Target, 2-hydroxy-6-oxohepta-2,4-dienoate hydrolase (TodF) from Archaeoglobaceae: MHFDKKIGRVFARIYVERALIVCHGLPYEPGSVVEKSYIDLAGFFSKRGFPTLIFDFSGTGLSDGHFSLKAWVEDLLRIAENFEEVSILGYSMGGAVAVRAAAELRNLRKMVVVSSPCCLDMFTEQVLKLVYENARMKNTLKGIGSFESFKNLFLKEFTEIEPKNWIGDVGAEKLIVHGRLDEIVPFENGLTLYNLAREPKAFVEVEKGDHFLRQDNRVVELIAEWLDGKIKEKIIRI

Starting design, a 76-residue minibinder: KKKKKKEKKEWKEKIKRLLELVKSALKKSEDNDDDDNDGKIKFYEFAIEILEKALEGNFSSKTIRQIIQMILYFLP

A model of the two together, with the target as the first chain:
């Protein structure tokens, strides 16, 4: 795959054959992960020999379109299919999207899912209303309309990508990472994904970890070591 | 049984503190002439409603914990 950019007055093209693709979750703050919260993460992995792609899903940040989990899967598939080989690191909802895409991808080397939902049951009307009202208040999800429209689309599309139904179809090496103190996506979601996944698979339990493991340097370092093939244990506790 | 009773008391206290915080934030938003206040007001009004339902015992403890953490995380 190649990318074109103007650097001052100079037109340039860079060719990249392999990428670590990082998938963000539902944004809770305005702005782009490309311009803000994911820069340090991309730098960390790039310095360790992983050419890293960060992006805003459709309907978020600097990207066009309306919010749709189906569109998020399509975005990831389109990006990944342009490389000879990819690995995927998905956070929260981005991990759920990654599972669905991974069941279809033929060039996936490794997948890491962090703090990710397994199942429809956690998306109660109360949870969805909080997500909706935050998104409307902070303008984080484009084109969502009324709460009823948002809820109906979300439930329909999450049902279609529900990770418990797809993770068994993912043949690539898998790492599932989850905090025991995650109150947003309960720890049992990570256990469910691990149990339903086929081999090769590994699980990281973060004993005092909450939902926001992207900000935990121990977890990020462990992920890099696992991607590099330096970790052989199947069950890891930190 | 002591552990569960202590946990339930701690969750009720946490809900009450969060409810006070959100009610204060709502009042400040209603008194402010900020262009973006309507979205904040609607969010705060819903947060208050659902926290009050939680105090009334309308949700499972798992749902209550999710609600609390989401509200805390979403507060401006």
């Amino acid at each position: 795959m190649h990318f074109d950019k103007k650097i001052g007055r100079v037109f340039a093209r860079i060719y990249v054959e392999r990428a670590l693709i990082v998938c963000h979750g539902l944004p809770y703050e305005p702005g782009s992960v490309v311009e803000k919260s994911y820069i340090d993460l991309a730098g960390f992995f790039s310095k360790r020999g992983f050419p890293t792609l960060i992006f805003d899903f459709s309907g978020t940040g600097l990207s066009d379109g309306h919010f749709s989990l189906k569109a998020w899967v399509e975005d990831l598939l389109r990006i990944a299919e342009n490389f000879e080989e990819v690995s995927i690191l998905g956070y929260s909802m981005g991990g759920a999207v990654a599972v669905r895409a991974a069941a279809e991808l033929r060039n996936l080397r490794k997948m890491v899912v962090v703090s990710s939902p397994c199942c429809l049951d956690m998306f109660t009307e109360q949870v969805l209303k909080l997500v909706y009202e935050n998104a409307r208040m902070k303008n984080t999800l484009k084109g969502i309309g009324s709460f009823e429209s948002f809820k109906n689309l979300f439930l329909k599309e999450f049902t279609e990508i529900e990770p418990k139904n797809w993770i068994g179809d993912v043949g690539a090496e898998k790492l599932i990472v989850h905090g025991r103190l995650d109150e947003i996506v309960p720890f049992e979601n990570g256990l469910t994904l691990y149990n339903l996944a086929r081999e090769p698979k590994a699980f990281v339990e973060v004993e005092k970890g909450d939902h926001f493991l992207r900000q935990d340097n121990r977890v990020v370092e462990l992920i890099a070591e696992w991607l590099d093939g330096k970790i052989k244990e199947k069950i890891i506790r930190i | 049984k002591k552990k569960k009773k202590k946990e339930k008391k701690e969750w009720k206290e946490k809900i009450k503190r969060l409810l006070e915080l959100v009610k204060s934030a709502l009042k400040k938003s209603e008194d402010n002439d900020d262009d973006d206040n309507d979205g904040k007001i609607k969010f705060y009004e819903f947060a208050i409603e659902i926290l009050e339902k939680a105090l009334e015992g309308n949700f499972s403890s798992k749902t209550i914990r999710q609600i609390i953490q989401m509200i805390l995380y979403f507060l401006p």

The site centers on a helical stretch of the target from Q126 to K138, where greasy V127, L130, V131 and M137 sit among charged and polar neighbors. Nearby loops add Y28, E183, I184, P186 and F212. The binder meets this surface mainly with its second and third helices. All structures and effects on binding here come from computer prediction, not measurement.

## Candidate 1: Q69M and F74Y

On the binder's third helix, Q69 rests against the target's E183 and I184. F74 nestles among target residues Y28, L130, V131 and N134, while its backbone hydrogen-bonds to K138.

Predicted affinity is essentially unchanged, so the starting design remains the current lead. M69 touches only E183. Y74 keeps the phenylalanine's contacts, suggesting that the ring fits with or without a hydroxyl.

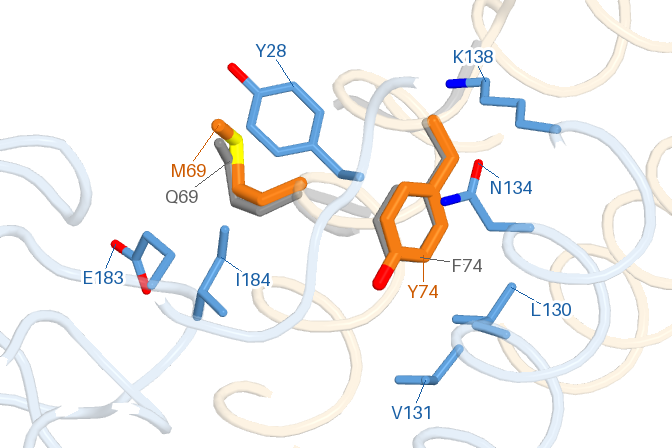
F74Y and Q69M near the target's Y28, L130, E183 and I184, with old side chains gray, new ones orange and target residues blue. The close-ups each come from a single predicted structure, whose polar contacts are dashed; some don't hold up in repeat predictions, and the text doesn't count them.

## Candidate 2: K42S, F43E and I67Y

On helix 2, the binder's K42 sits near the target's R136, another positive charge, and F43 lies against E133 and M137. On helix 3, I67 touches the target's L130.

This candidate underperforms badly in silico and is dropped. It has no reliable pose to inspect. Replacing a ring with an acid beside the acidic E133 is a plausible problem, but any of the changes could contribute.

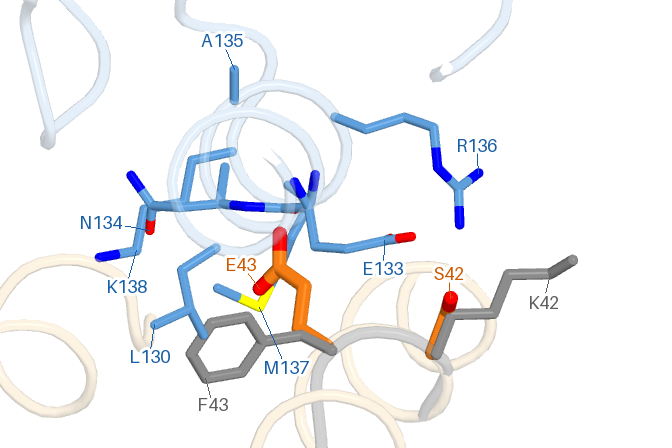
F43E and K42S laid onto the earlier design's pose, near the target's E133, R136 and M137.

## Candidate 3: I50H, I71K and Y73M

The binder's I50, on helix 2, contacts the target's Q126. On helix 3, I71 meets L130, and Y73 leans on the target's aromatic Y28 and F212.

Predicted affinity is far lower, and the current lead stays. The model finds no convincing placement. One possible cause is the lysine, whose charge would be costly to bury against L130.

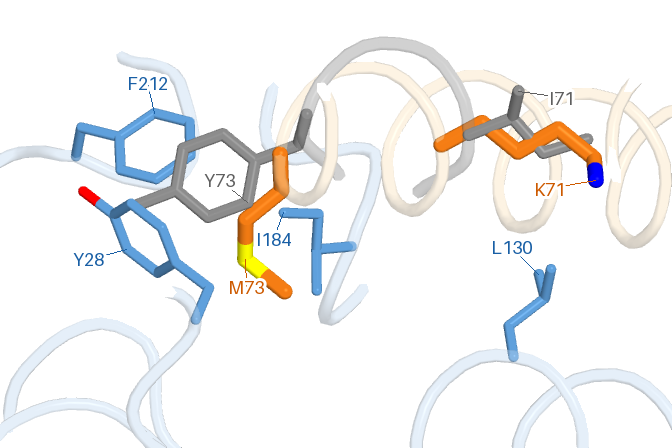
Y73M and I71K beside the target's Y28, L130, I184 and F212.

## Candidate 4: F43I and Q69Y

These changes replace the binder ring that covers the target's E133 and M137, and the glutamine alongside E183 and I184.

The pair is predicted to bind much more weakly and is discarded. Its position on the target is uncertain. Branched isoleucine may be a poor substitute for a flat ring, or tyrosine may crowd the target's loop.

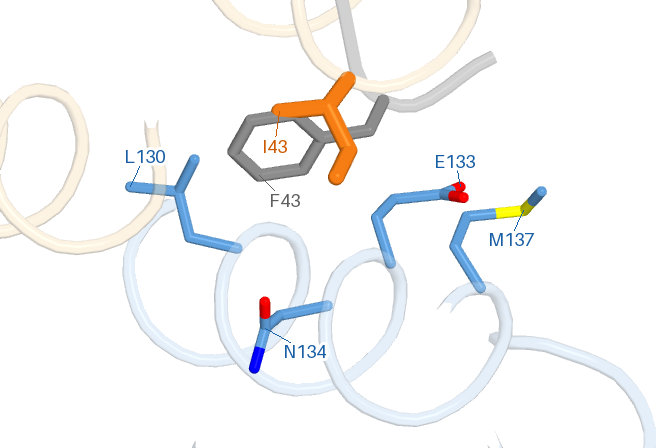
F43I among the target's L130, E133, N134 and M137.

## Candidate 5: G39Y, K62Q and Y73M

G39, on the binder's second helix, only grazes the target's R136 and M137. On helix 3, K62 touches P186, and Y73 meets Y28 and F212.

This combination outperforms the start in silico and becomes the current lead. Y39 lies against R136 and M137 and hydrogen-bonds to R136. Q62 and M73 keep their predecessors' partners, while the binder's I67 eases away from L130. The new tyrosine is the likeliest source of the gain, since it adds surface where glycine had no side chain, though it is not tested alone.

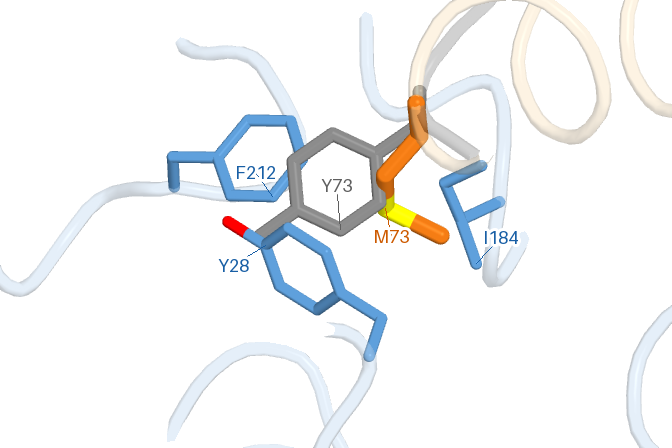
Y73M next to the target's Y28, I184 and F212.

## Candidate 6: F43L, Q66E and I67R

The binder's F43 covers the target's E133 and M137. Q66, on helix 3, touches V127 and hydrogen-bonds to the backbone of I184, while I67 just brushes L130.

A large drop in predicted affinity rules this candidate out, and no trustworthy pose emerges. Besides removing a ring, it puts charges near greasy target residues. Glutamate also lacks glutamine's ability to donate a side-chain hydrogen bond.

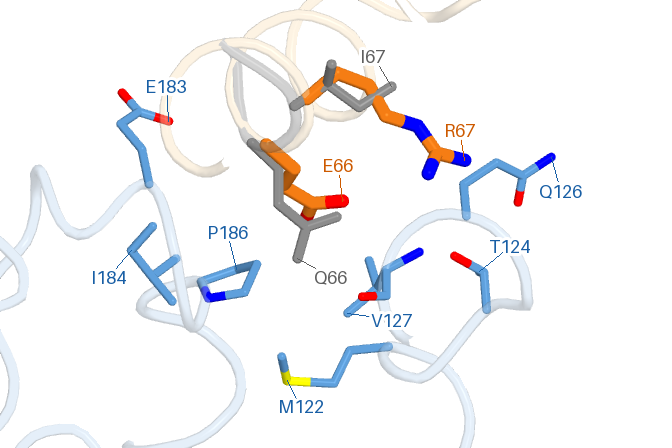
Q66E and I67R laid onto the earlier design's pose, near the target's Q126, V127, E183 and I184.

## Candidate 7: F46Y and M73Y

F46, on the binder's second helix, lies over the target's K129 and L130. M73, against Y28 and F212, reverts to its original tyrosine.

The candidate ties with the current lead in silico and is not adopted. Both tyrosines keep the existing contacts. Unless the changes offset each other, position 73 accepts either methionine or an aromatic ring.

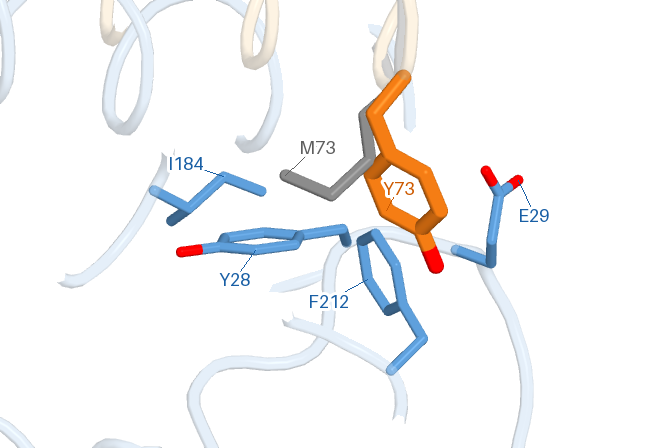
M73Y near the target's Y28, E29, I184 and F212.

## Candidate 8: Y39F, F46E and Q66F

The binder's Y39 hydrogen-bonds to the target's R136, F46 covers K129 and L130, and Q66 bonds to the I184 backbone.

Binding is predicted to be far weaker, so the current lead stands. F39 still meets R136 and M137, and F66 reaches M122, V127 and I184, but neither can make the old hydrogen bond. E46 forms a salt bridge with K129 yet sits near the like-charged E133. The lost bonds and the repulsion may outweigh the additions.

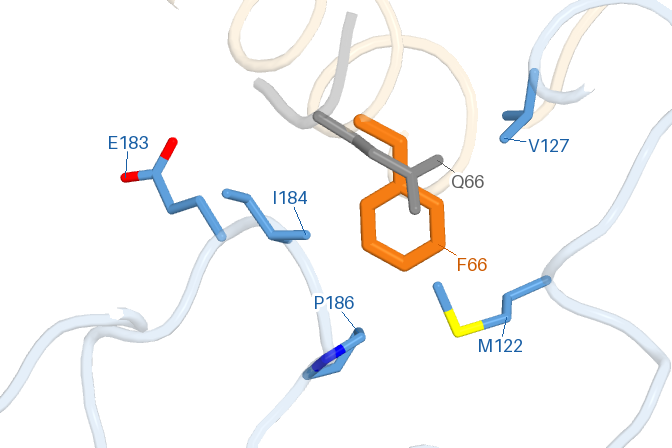
Q66F among the target's M122, V127, E183, I184 and P186.

## Candidate 9: K42S and F46A

Both changes shrink side chains on the binder's second helix. K42 makes only glancing contact with the target's E133, and F46 rests on K129 and L130.

Predicted affinity is higher, making this the current lead. S42 hydrogen-bonds to E133, and A46 sits against K129 and E133. The binder's I50 also reaches K129, and I67 meets Q126. Smaller side chains may let the helices settle together more closely, although the credit belongs to the pair.

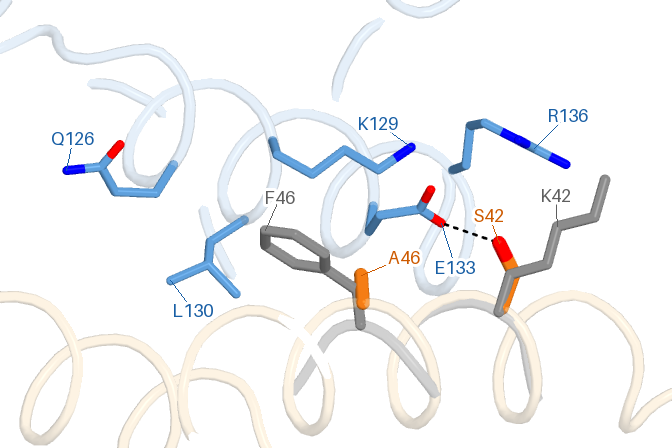
F46A and K42S facing the target's K129, L130, E133 and R136.

## Candidate 10: Q66T and I67Y

These neighbors sit on the binder's third helix. Q66 touches the target's V127 and bonds to the I184 backbone, and I67 contacts Q126.

The pair underperforms in silico and is set aside. T66 bonds to the backbone of E183 instead, and Y67 hydrogen-bonds to T124 and Q126. Meanwhile the binder's A46, I50 and F74 lose touch with E133, K129 and V131, respectively. The new bonds may come at the expense of the wider fit.

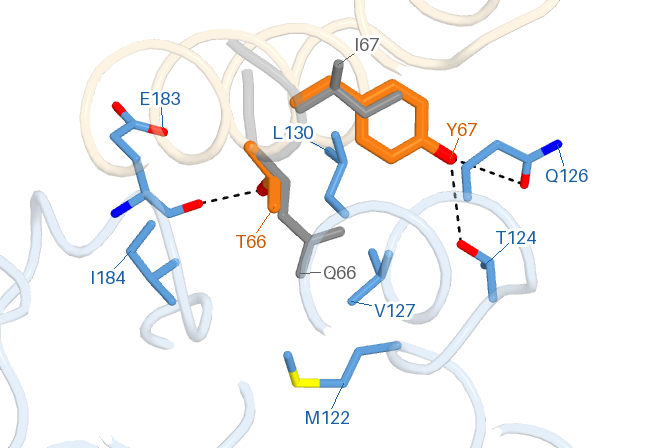
I67Y and Q66T near the target's T124, Q126, V127, E183 and I184.

## Candidate 11: F43H and R65N

The binder's F43 lies against the target's E133 and M137, and R65, on helix 3, forms a salt bridge with E183.

This version is predicted to bind more weakly and is not kept. H43 retains the old contacts and adds N134, while N65 touches E183 without the salt bridge. Losing that charge pair, or placing a more polar ring against M137, could explain the decline.

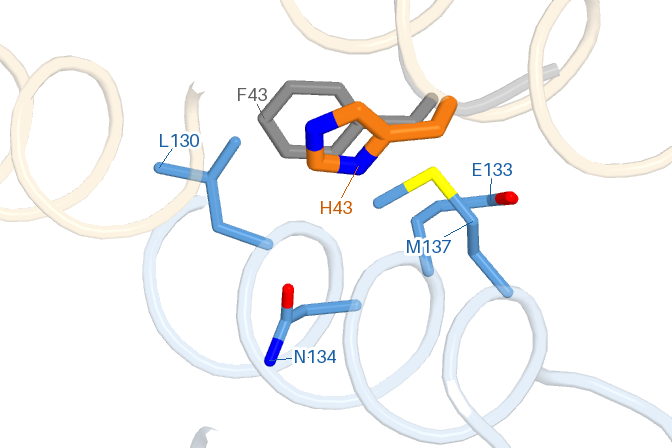
F43H beside the target's L130, E133, N134 and M137.

## Candidate 12: A47D and F74L

A47, on the binder's second helix, skims the target's L130. F74 sits among Y28, L130, V131 and N134.

Predicted affinity falls steeply, leaving the current lead in place. D47 lands near the negative E133. L74 touches only E133 and N134, giving up the hydrophobic cluster and the backbone bond to K138, and the binder's S42 loses its bond to E133. Both repulsion and the missing ring probably unsettle the interface.

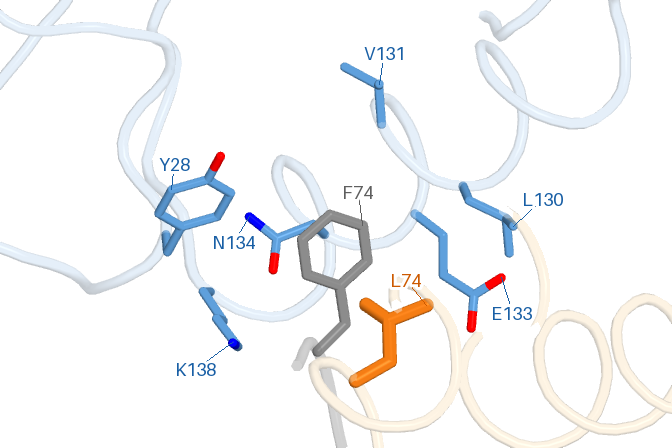
F74L with the target's Y28, L130, V131, E133, N134 and K138.

## Candidate 13: I67Y, Q69L and M70L

Along the binder's third helix, I67 touches the target's Q126, Q69 meets E183 and I184, and M70 covers V127 and L130.

Predicted affinity holds about level, and the current lead is retained. The leucines preserve the old contacts, with L70 also reaching I184. Y67 again bonds to T124 and Q126 while the binder's A46 and I50 shed contacts, so gains and losses may cancel.

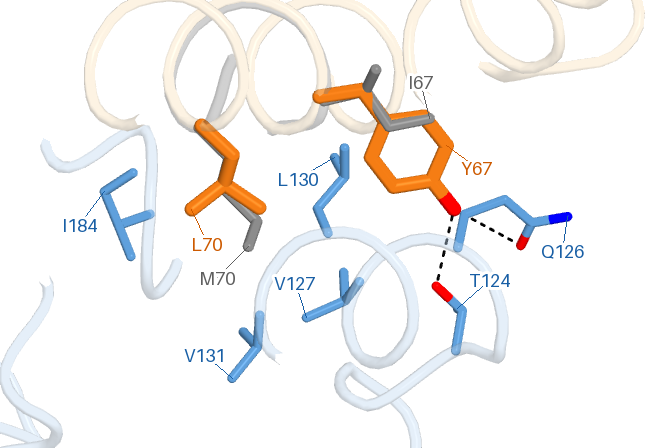
M70L and I67Y near the target's T124, Q126, V127, L130 and I184.

## Candidate 14: N37D, I67Y and P76Q

The binder's N37, on helix 2, has no consistent partner on the target. I67 contacts Q126, and the terminal P76 rests on M137.

In silico, this candidate underperforms by a wide margin and is dropped. D37 still makes no steady contact, and Y67 behaves as in candidate 13. Q76 leaves M137 and makes a backbone hydrogen bond to K138. Uncovering M137 may hurt, but the contacts do not clearly explain so large a fall.

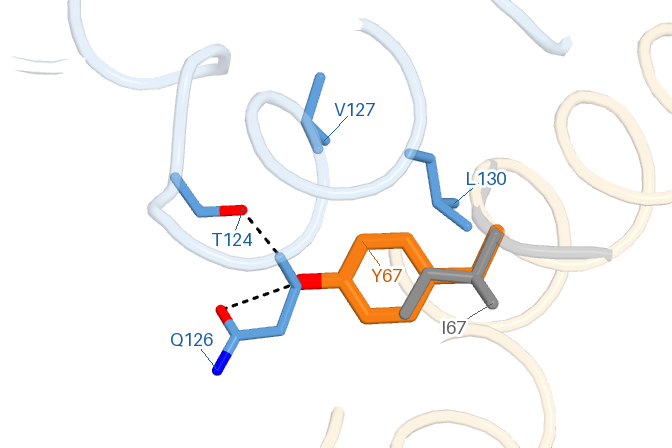
I67Y beside the target's T124, Q126, V127 and L130.

## Candidate 15: K53E, Q66T and Q69L

K53, on the binder's second helix, makes no lasting target contact. Q66 bonds to the target's I184 backbone, and Q69 lies along E183 and I184.

The predicted affinity scarcely moves, and neither does the current lead. E53 grazes Q126, T66 switches to the E183 backbone, and L69 keeps the glutamine's partners. Threonine thus seems acceptable at position 66 in this setting, which suggests that candidate 10's decline depends on the combination.

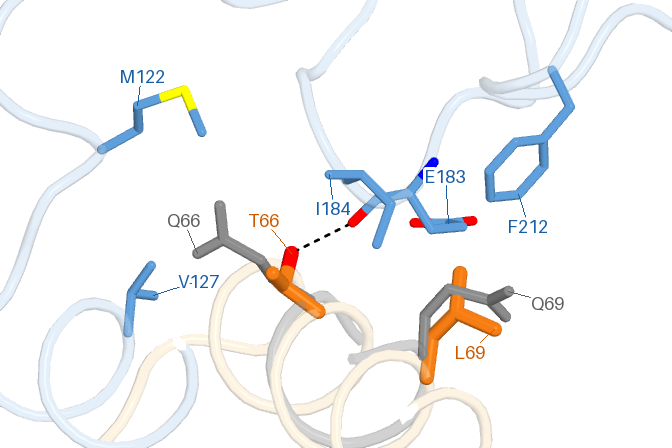
Q66T and Q69L near the target's V127, E183, I184 and F212.

## Candidate 16: Y39L and F74P

In the current lead, the binder's Y39 packs against the target's R136 and M137, with its earlier hydrogen bond no longer evident. F74 occupies the cluster around Y28, L130 and V131.

Predicted affinity is lower, so the changes are not kept. L39 retains the tyrosine's partners, but P74 touches only M137, which the binder's P76 no longer reaches. The vacated cluster is the likelier cause, and proline may also distort the end of the helix.

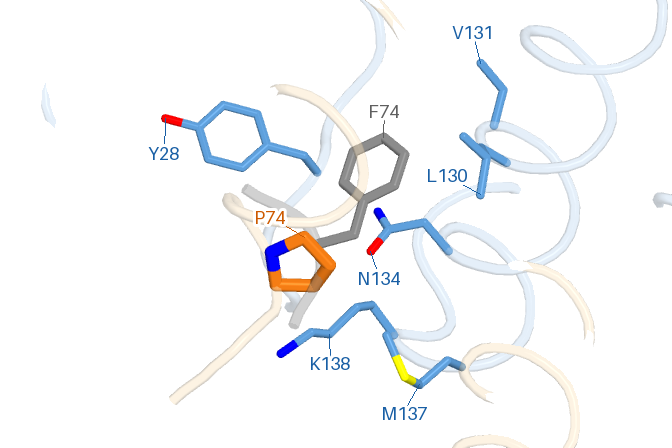
F74P near the target's Y28, L130, V131, N134, M137 and K138.

## What the predictions favor

The best design is candidate 9, which carries G39Y, K42S, F46A, K62Q and Y73M. It has a confidently modelled interface and is predicted to bind more tightly than the start.

Final sequence: KKKKKKEKKEWKEKIKRLLELVKSALKKSEDNDDDDNDYKISFYEAAIEILEKALEGNFSSQTIRQIIQMILMFLP

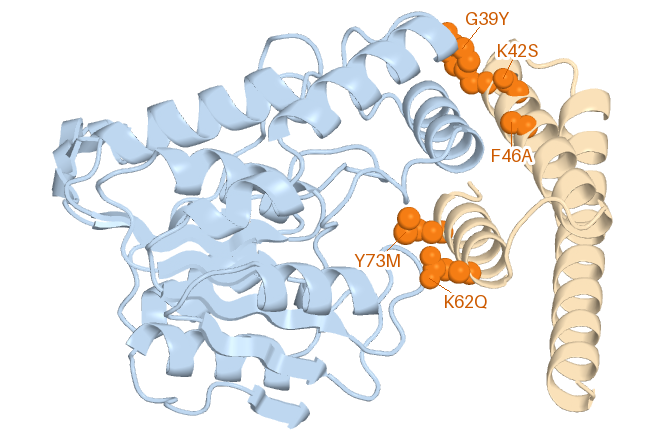
The whole final complex, with the target pale blue, the binder pale orange and side chains that differ from the start as orange spheres.

Every candidate combines changes, so preferences at single positions are inferences. The predictions favor an aromatic ring at binder position 74, against the target's Y28, L130 and V131, and phenylalanine at 43, against E133 and M137. Every candidate that removes either ring fares worse. Greasy side chains at binder positions 70 and 71 cover L130, while 73 appears to accept methionine or tyrosine.

On helix 2, the favored pattern is a bulky residue at 39, over the target's R136 and M137, with serine at 42 and alanine at 46 facing E133 and K129. On helix 3, it includes arginine at 65 to pair with E183, and glutamine or perhaps threonine at 66 to bond to the neighboring loop's backbone.

The predictions argue against acids near the target's E133, charges against L130, and new hydrogen bonds that come at the cost of existing packing.